User: My target is the preprotein translocase subunit SecB from Bacillota, or possibly one domain of it: MSMIKCEEVCLFEEAFKRNLNDVEKKDNIPVKLETNFAPNTSKEVQDAKLELLMIIGEENAERYAFYYKIKVAGIFSWYEERMSIEEAQKEIELKGMEILYSFIRTYFYDTLKKASMDPIVLPPVRFN

My starting binder is a nanobody: DVQLVESGGGLVQPGGSLRLSCAASGFFLGLLTIGWFRQAPGKEREFIGAINQQDGSIYYAVSEKGRFTISRDNSKNTLYLQMNSLRPEDTAVYYCAAGFVFNTGFGEENFVYWGQGTLVTVSS

In silico complex, binder last:
């Protein structure tokens, strides 16, 4: 039973650019992955936002097959009143990241399909 | 499509040095952490250190005493493990492994891709 609940997932930004001059896939494409945690400003409301930003490739570099940027955010809540914001942040960053990453995997797959590219599946994430 | 191939293992005398290589390939290597593990006979697999491919940060196991150095050749997607002042207790199969390690520890369960291993034997 999870002590946190995912209330909503929103797509904030998605950008895709396919490079037609180099269709070869090369190893070690640049990837940036960042999170941002923002608790509700009201202390009486037990929810927080977790943002996940992923960037694949380089925006103006034609040496990679594509450039992809996506930012998703989730609203997470907990109603155990004894749970500190620090404890909630740990749970949300662990389990919420897994949830947001799974949404990004789906969006990325769909974007490649729309571009008539062979599917490329992001590596799985494992938490214990 | 991630492949990891270790090389450079062999027999070395105590006090000697050896450099292991891990040739890595895969479209999303840049998302992964790539690291070195070893398994001595009769022992559990042990984390040595790793490099986060996203930002180049290098991490070593807390037990590491500074005899081993991890580096990367970006132009060839090769990771190195330089081992100095080798001792008989360093005898093990050395594995290159990769996984998505984000807000998690460096336990072997977080590394989903593994090479076949290369044997290092340290003896007179």
């Amino acid at each position: 039973m999870s002590m946190i609940k995912c209330e909503e997932v929103c797509l904030f930004e998605e950008a895709f650019k396919r490079n037609l001059n180099d269709v070869e896939k090369k190893d070690n494409i640049p990837v940036k992955l960042e999170t941002n945690f923002a608790p509700n400003t009201s202390k009486e409301v037990q929810d927080a936002k977790l943002e996940l930003l992923m960037i694949i490739g380089e925006e103006n570099a034609e040496r990679y097959a594509f450039y992809y940027k996506i930012k998703v955010a989730g609203i997470f809540s907990w109603y155990e009143e004894r749970m500190s914001i620090e404890e909630a942040q740990k749970e949300i960053e662990l389990k919420g990241m897994e949830i947001l990453y799974s949404f990004i995997r789906t969006y990325f797959y769909d974007t490649l399909k729309k571009a008539s590219m062979d599917p490329i599946v992001l590596p799985p994430v494992r938490f214990n | 499509d991630v492949q990891l191939v270790e090389s450079g293992g062999g027999l070395v005398q105590p006090g000697g040095s050896l450099r292991l290589s891990c040739a890595a390939s895969g479209f999303f290597l840049g998302l992964l952490t790539i690291g070195w593990f070893r398994q001595a006979p009769g022992k559990e697999r042990e984390f040595i250190g790793a490099i986060n491919q996203q930002d180049g940060s290098i991490y070593y196991a807390v037990s590491e005493k500074g005899r081993f150095t991890i580096s990367r050749d970006n132009s060839k997607n090769t990771l190195y493990l330089q081992m100095n002042s080798l001792r008989p207790e360093d005898t093990a199969v050395y594995y290159c492994a990769a996984g998505f390690v984000f807000n998690t520890g460096f336990g072997e369960e977080n590394f989903v891709y593994w090479g076949q291993g290369t044997l290092v034997t340290v003896s007179s």

What is the site like?

Model: It is largely hydrophobic, combining the target's strand residues Val31 and Leu33, helical residues such as Met97 and Tyr101, and loops around Ile29 and Pro123. All structures and binding changes here are computed, not measured. Numbering runs sequentially along each chain, not by an antibody scheme.

User: Would F100V leave the nanobody binding any differently?

Model: Yes, more strongly, by prediction. The starting design cannot be placed reliably, whereas Val100 in CDR3 rests against target Tyr101. The smaller side chain may fit better there. This variant becomes the reference, the best design so far, on which new mutations are built and judged.

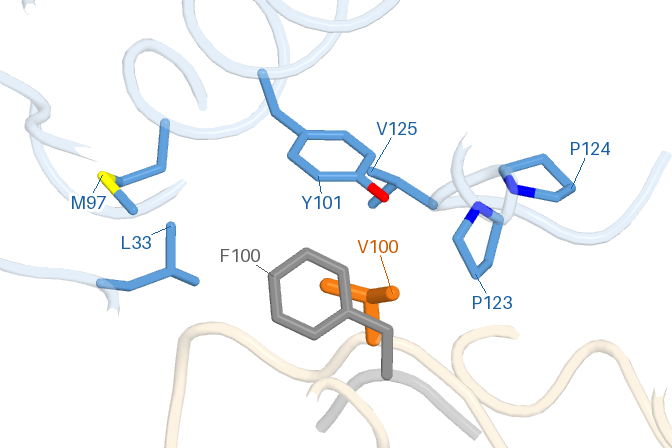
F100V near target Tyr101 and Pro123, with the old side chain gray, the new one orange and target residues blue. These views use one predicted model apiece and draw its polar contacts as dashes; some don't hold up in repeat predictions, and the text doesn't count them.

User: Would Q54N be a gain or a loss?

Model: Neither is predicted, so the reference stays. In CDR2, Gln54 lies against target Lys32 and Leu33, while the shorter Asn only grazes these and Val31. Binder Phe27 picks up target Lys26.

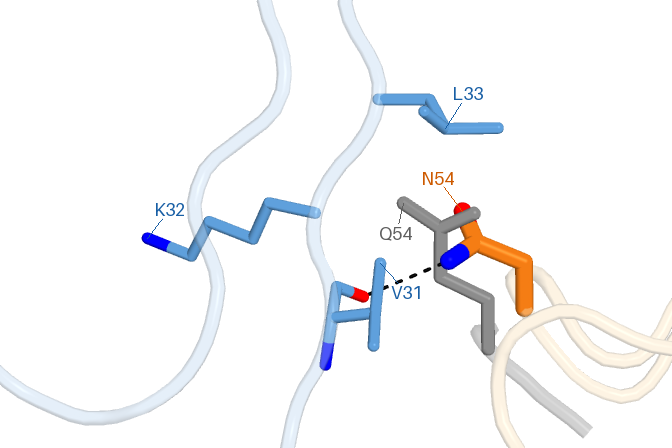
Q54N beside target Val31, Lys32 and Leu33.

User: With G30S/Q54N/V112A, is it a stronger or weaker binder?

Model: Stronger, as modelled, and this becomes the reference. In CDR1, Gly30 only brushes target Val31, but Ser30 hydrogen-bonds to the backbone of target Ile29 and Val31. Binder Asn54 also bonds to that Val31 backbone. In CDR3, Ala112 settles on target Phe127, which valine only skims. Small polar groups suit exposed backbone, though no single mutation can take the credit.

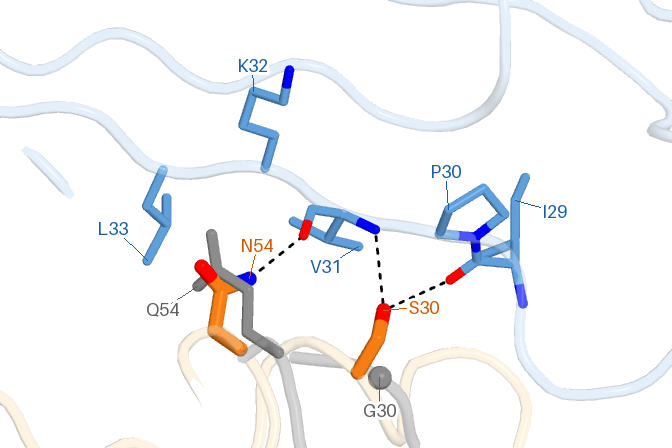
Q54N and G30S along target Ile29 to Leu33.

User: Briefly: G26D and binding?

Model: No predicted effect, and the reference stands. Gly26 in CDR1 shares a backbone hydrogen bond with target Asn28, while Asp makes only glancing contact with target Asn28 and Pro123. The contacts don't explain why losing the bond is tolerated.

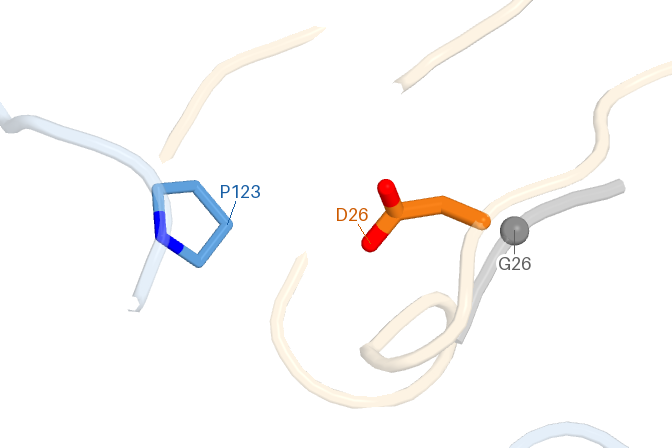
G26D with target Pro123.

User: Would Q53M/I58T/V100F change binding?

Model: Yes, it is predicted to be far weaker, with no dependable placement. Binder Gln53 and Ile58 have no lasting target contacts, while Val100 nestles among target Tyr101, Pro123 and Val125. That makes the returning phenylalanine a suspect, though this variant doesn't isolate it.

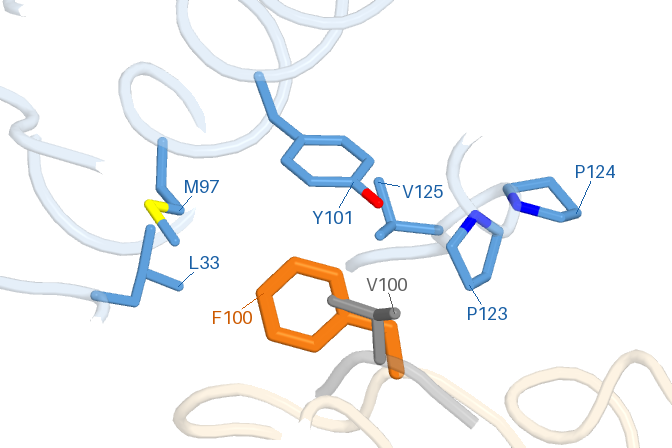
V100F among target Tyr101, Pro123 and Val125.

User: Is Q53M alone a gain or a loss?

Model: Neither, by prediction. Neither side chain at this CDR2 position engages the target consistently, so the reference keeps Gln53.

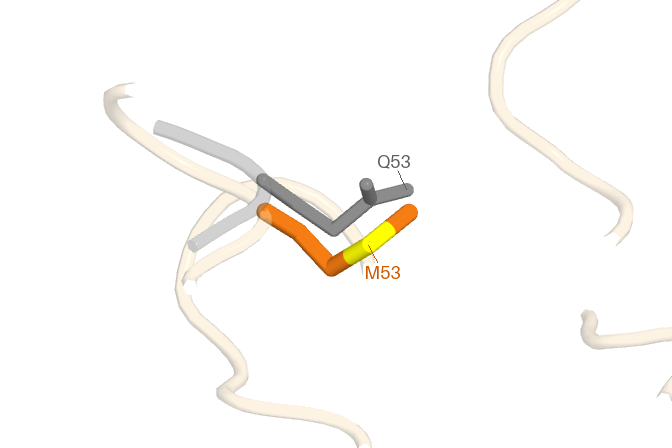
Q53M, with no target residue near enough to draw.

User: Would you call N103S stronger or weaker?

Model: Comparable in the model, so it isn't kept. Asn103 in CDR3 leans on target Leu94, which the shorter serine scarcely reaches. Binder Ala112 gains contact with target Arg126, perhaps compensating.

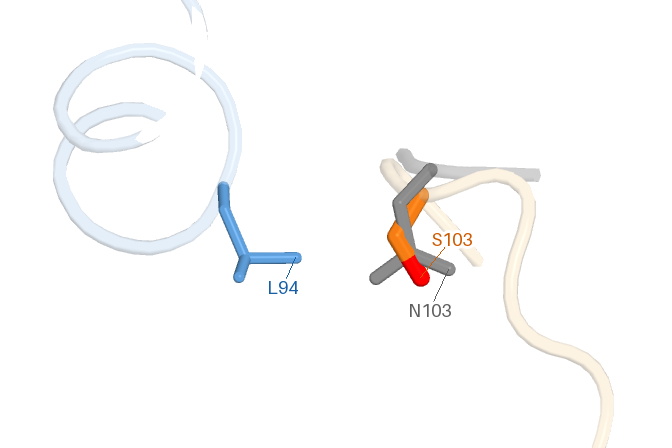
N103S beside target Leu94.

User: What does F28V/N54L/Y113L do to binding?

Model: It greatly impairs predicted binding and leaves the pose uncertain. In the reference, binder Phe28 sits in a hydrophobic patch of target Ile29, Val31, Ile56, Phe108, Ile120, Leu122 and Pro123, which valine probably cannot fill. Leucine also lacks the hydrogen-bonding amide of binder Asn54 and the ring of binder Tyr113, which rests on target Pro123. Any of these could contribute.

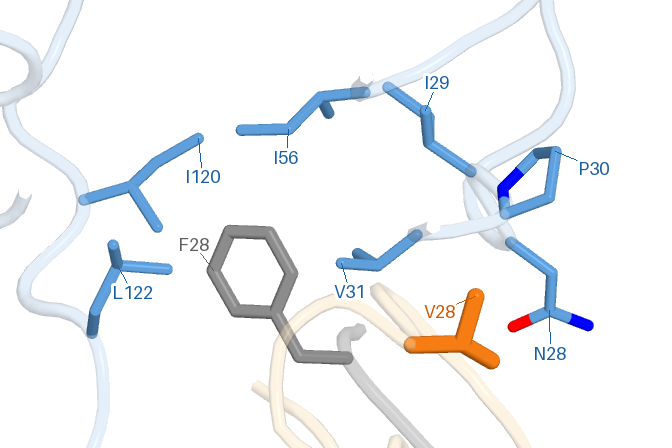
F28V with target Ile29, Val31, Ile56, Ile120 and Leu122.

User: Would S30F/L31Q/N110Q bind any differently from the reference?

Model: Yes, far more weakly by prediction, and no clear pose emerges. Phenylalanine removes the hydroxyl of binder Ser30, and glutamine puts a polar group where binder Leu31 meets target Val31, Leu33, Tyr101 and Pro123. Binder Asn110 only grazes target Arg126, so the CDR1 mutations seem the likelier causes.

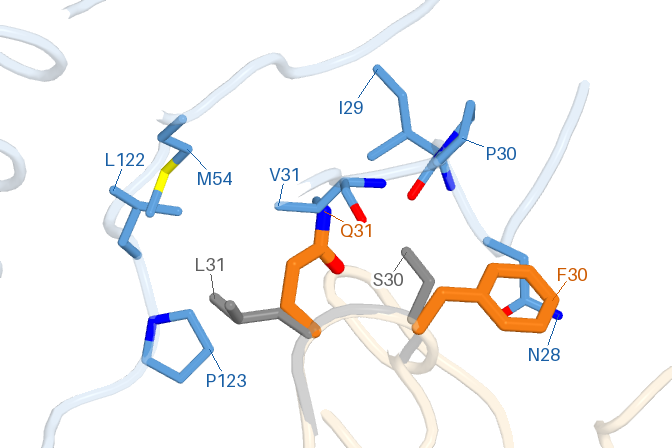
L31Q and S30F laid onto the earlier design's pose, near target Ile29, Val31 and Pro123.

User: Would F102Y be a gain or a loss?

Model: A predicted loss. Phe102 in CDR3 contacts target Met97, Tyr101 and Val125. Tyrosine keeps only Met97, and binder Leu31 loses target Leu33. The added hydroxyl may be hard to accommodate in such nonpolar surroundings.

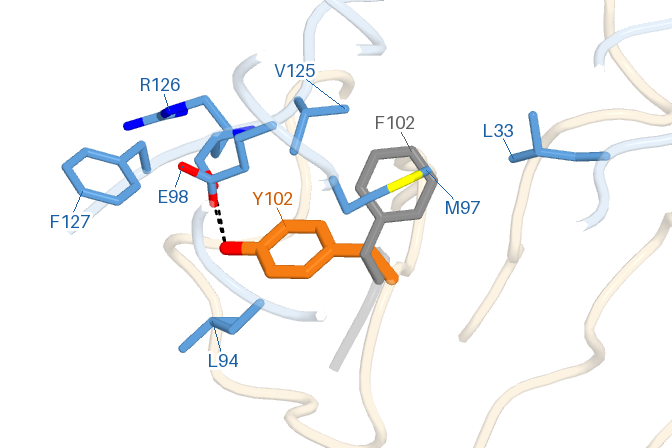
F102Y near target Leu33, Met97 and Val125.

User: Does S30M make a stronger or weaker binder?

Model: Weaker, as computed. Serine's hydrogen bonds to the target backbone give way to faint contact with target Asn28, Ile29 and Val31, although binder Ala112 gains target Arg126. This suggests that a small hydrogen-bonding side chain serves better here than hydrophobic bulk.

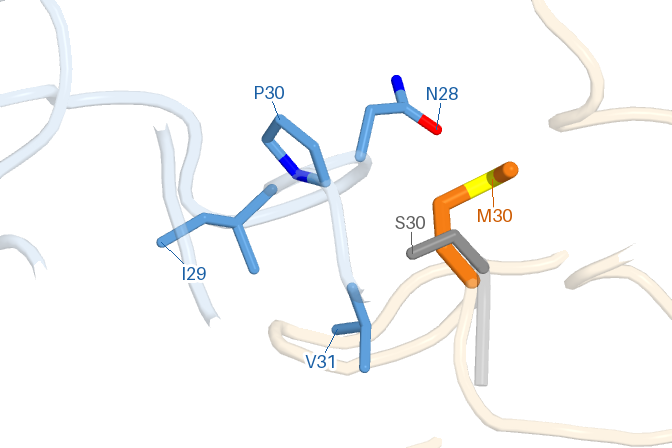
S30M alongside target Asn28 to Val31.

User: Briefly: V100F alone and binding?

Model: It sharply impairs predicted binding. Phenylalanine reaches target Leu33 and Met97 but gives up Pro123. Meanwhile, binder Leu31 loses target Leu33, and binder Phe102 loses target Tyr101. The ring appears to make its own contacts by crowding out its neighbours.

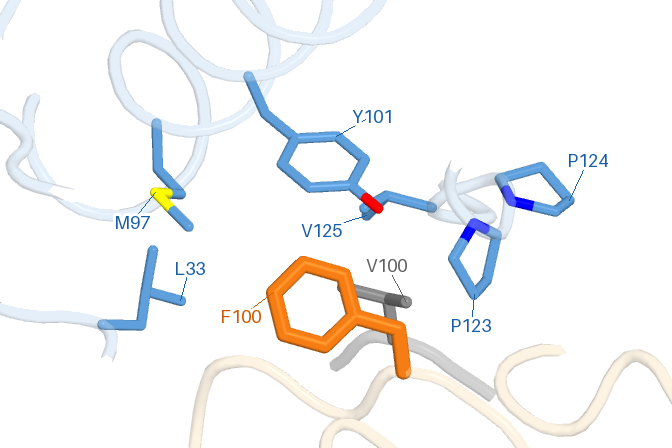
V100F amid target Leu33, Met97, Tyr101 and Pro123.

User: Would N54Q/V100F/A112V bind any differently?

Model: Yes, far more weakly in the model, with no settled placement. This is the starting sequence plus Ser30, so that serine is not enough by itself. V100F could account for the drop, though the Asn54 bond to target Val31 and the Ala112 contact with target Phe127 may also matter.

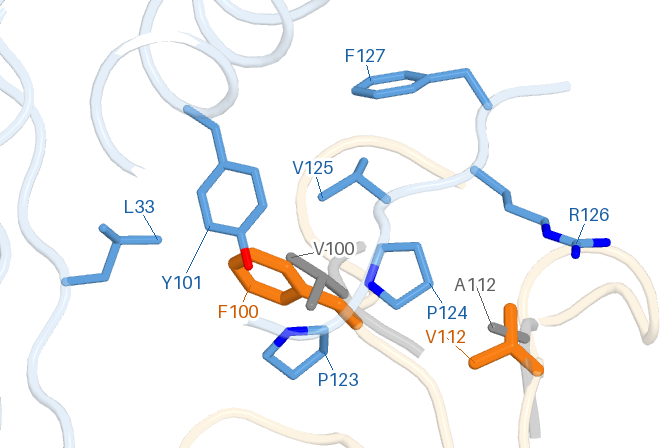
V100F and A112V with target Tyr101, Pro123 and Phe127.

User: Is G99K a gain or a loss?

Model: A predicted gain, giving a new reference. Neither glycine nor lysine at this CDR3 position holds a target contact. Elsewhere, binder Leu31 gains target Met54, and binder Asn54 and Phe102 gain target Leu33, while binder Phe27 loses its backbone bond to target Ile29 and its packing on target Ile29 and Phe66. Replacing a flexible glycine may reshape the loop, but the contacts don't establish the cause.

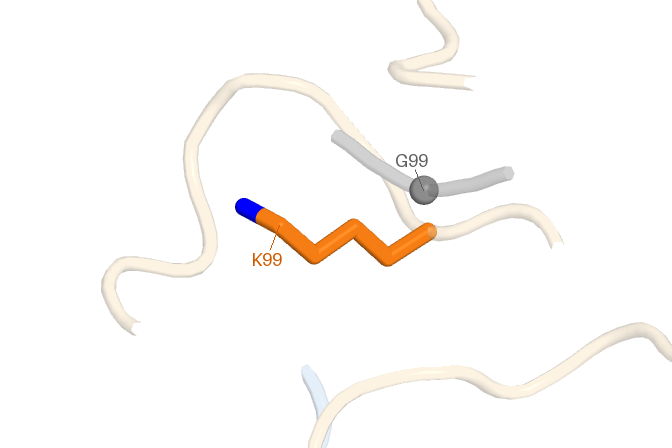
G99K, with no target residue close enough to show.

User: Would you call F28Y/N54M/A112Q stronger or weaker?

Model: Much weaker, by prediction, and its position on the target is unresolved. Tyrosine brings a hydroxyl to the hydrophobic patch around binder Phe28, methionine lacks the amide of binder Asn54, and glutamine adds bulk where binder Ala112 meets target Arg126. Their effects can't be separated.

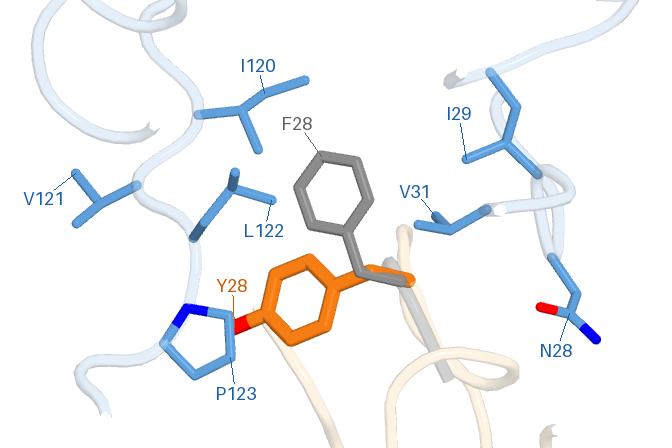
F28Y near target Ile29, Ile120, Leu122 and Pro123.

User: What does G26D/F27L do to binding?

Model: It improves predicted binding and becomes the reference. Asp26 keeps glycine's backbone bond to target Asn28. Phe27 lies against target Lys26, Asp27 and Ile120, whereas Leu27 contacts target Ile29 and Ile120 and pairs its backbone with target Asn28 and Ile29. Binder Leu31 trades target Met54 for Pro123, binder Ala112 regains target Phe127, and binder Asn103 shifts its hydrogen bond from target Arg126 to Val125, losing its packing there. Leucine may help the backbones align, but it isn't tested alone, and G26D's neutral result comes from an earlier reference.

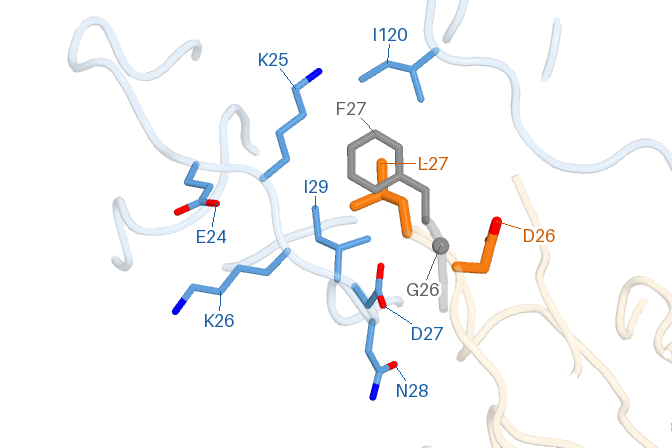
F27L and G26D beside target Lys26, Asn28, Ile29 and Ile120.

User: Would L31Y leave it binding any differently?

Model: Yes, far more weakly, according to the prediction, with no trustworthy pose. Binder Leu31 fits among target Val31, Leu33 and Pro123, where tyrosine is probably too large or too polar.

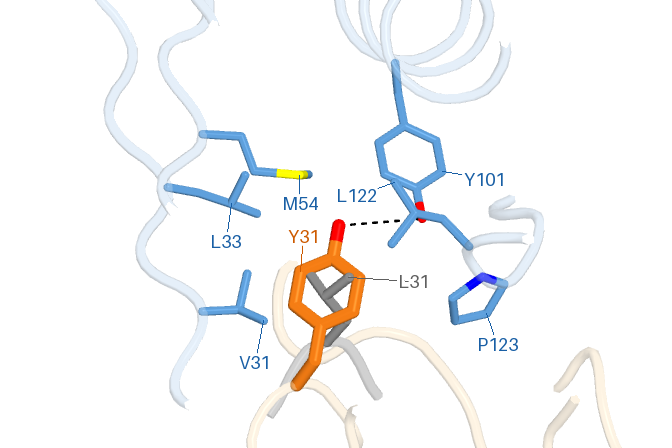
L31Y among target Val31, Leu33 and Pro123.

User: Which design is best overall?

Model: The one carrying G26D/F27L/G30S/Q54N/G99K/F100V/V112A. It has a confidently modelled interface and is predicted to bind far better than the start: DVQLVESGGGLVQPGGSLRLSCAASDLFLSLLTIGWFRQAPGKEREFIGAINQNDGSIYYAVSEKGRFTISRDNSKNTLYLQMNSLRPEDTAVYYCAAKVVFNTGFGEENFAYWGQGTLVTVSS

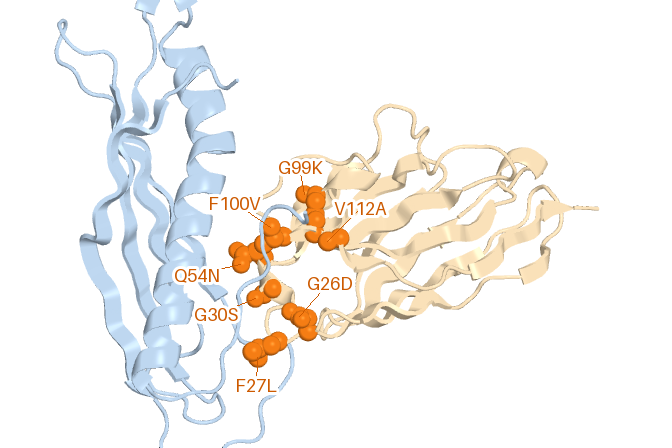
The final complex, with the target pale blue, the binder pale orange and side chains that differ from the start as orange spheres.

User: What does this target want from a binder?

Model: The predictions favor well-sized hydrophobic side chains bordered by hydrogen bonds to the target backbone. In CDR1, Phe28 covers the patch around target Ile29, Phe108 and Leu122, and Leu31 spans target Val31, Leu33 and Pro123. In CDR3, compact Val100 meets target Tyr101, Pro123 and Val125, while Phe102 reaches target Leu33, Leu52, Met54, Met97 and Tyr101.

Around these, binder Asp26 and Leu27 pair with the target backbone at Asn28 and Ile29, binder Asn54 bonds to target Val31, and binder Ala112 and Tyr113 rest on target Phe127, though their individual worth is unproven. Binder Ser30 and Lys99 are also favored, despite having no steady target contact in the final model.

On the binder, the predictions argue against phenylalanine at 100, tyrosine at 31 or 102, and methionine at 30. Replacing Phe28 also looks risky, although that evidence comes only from combined mutations.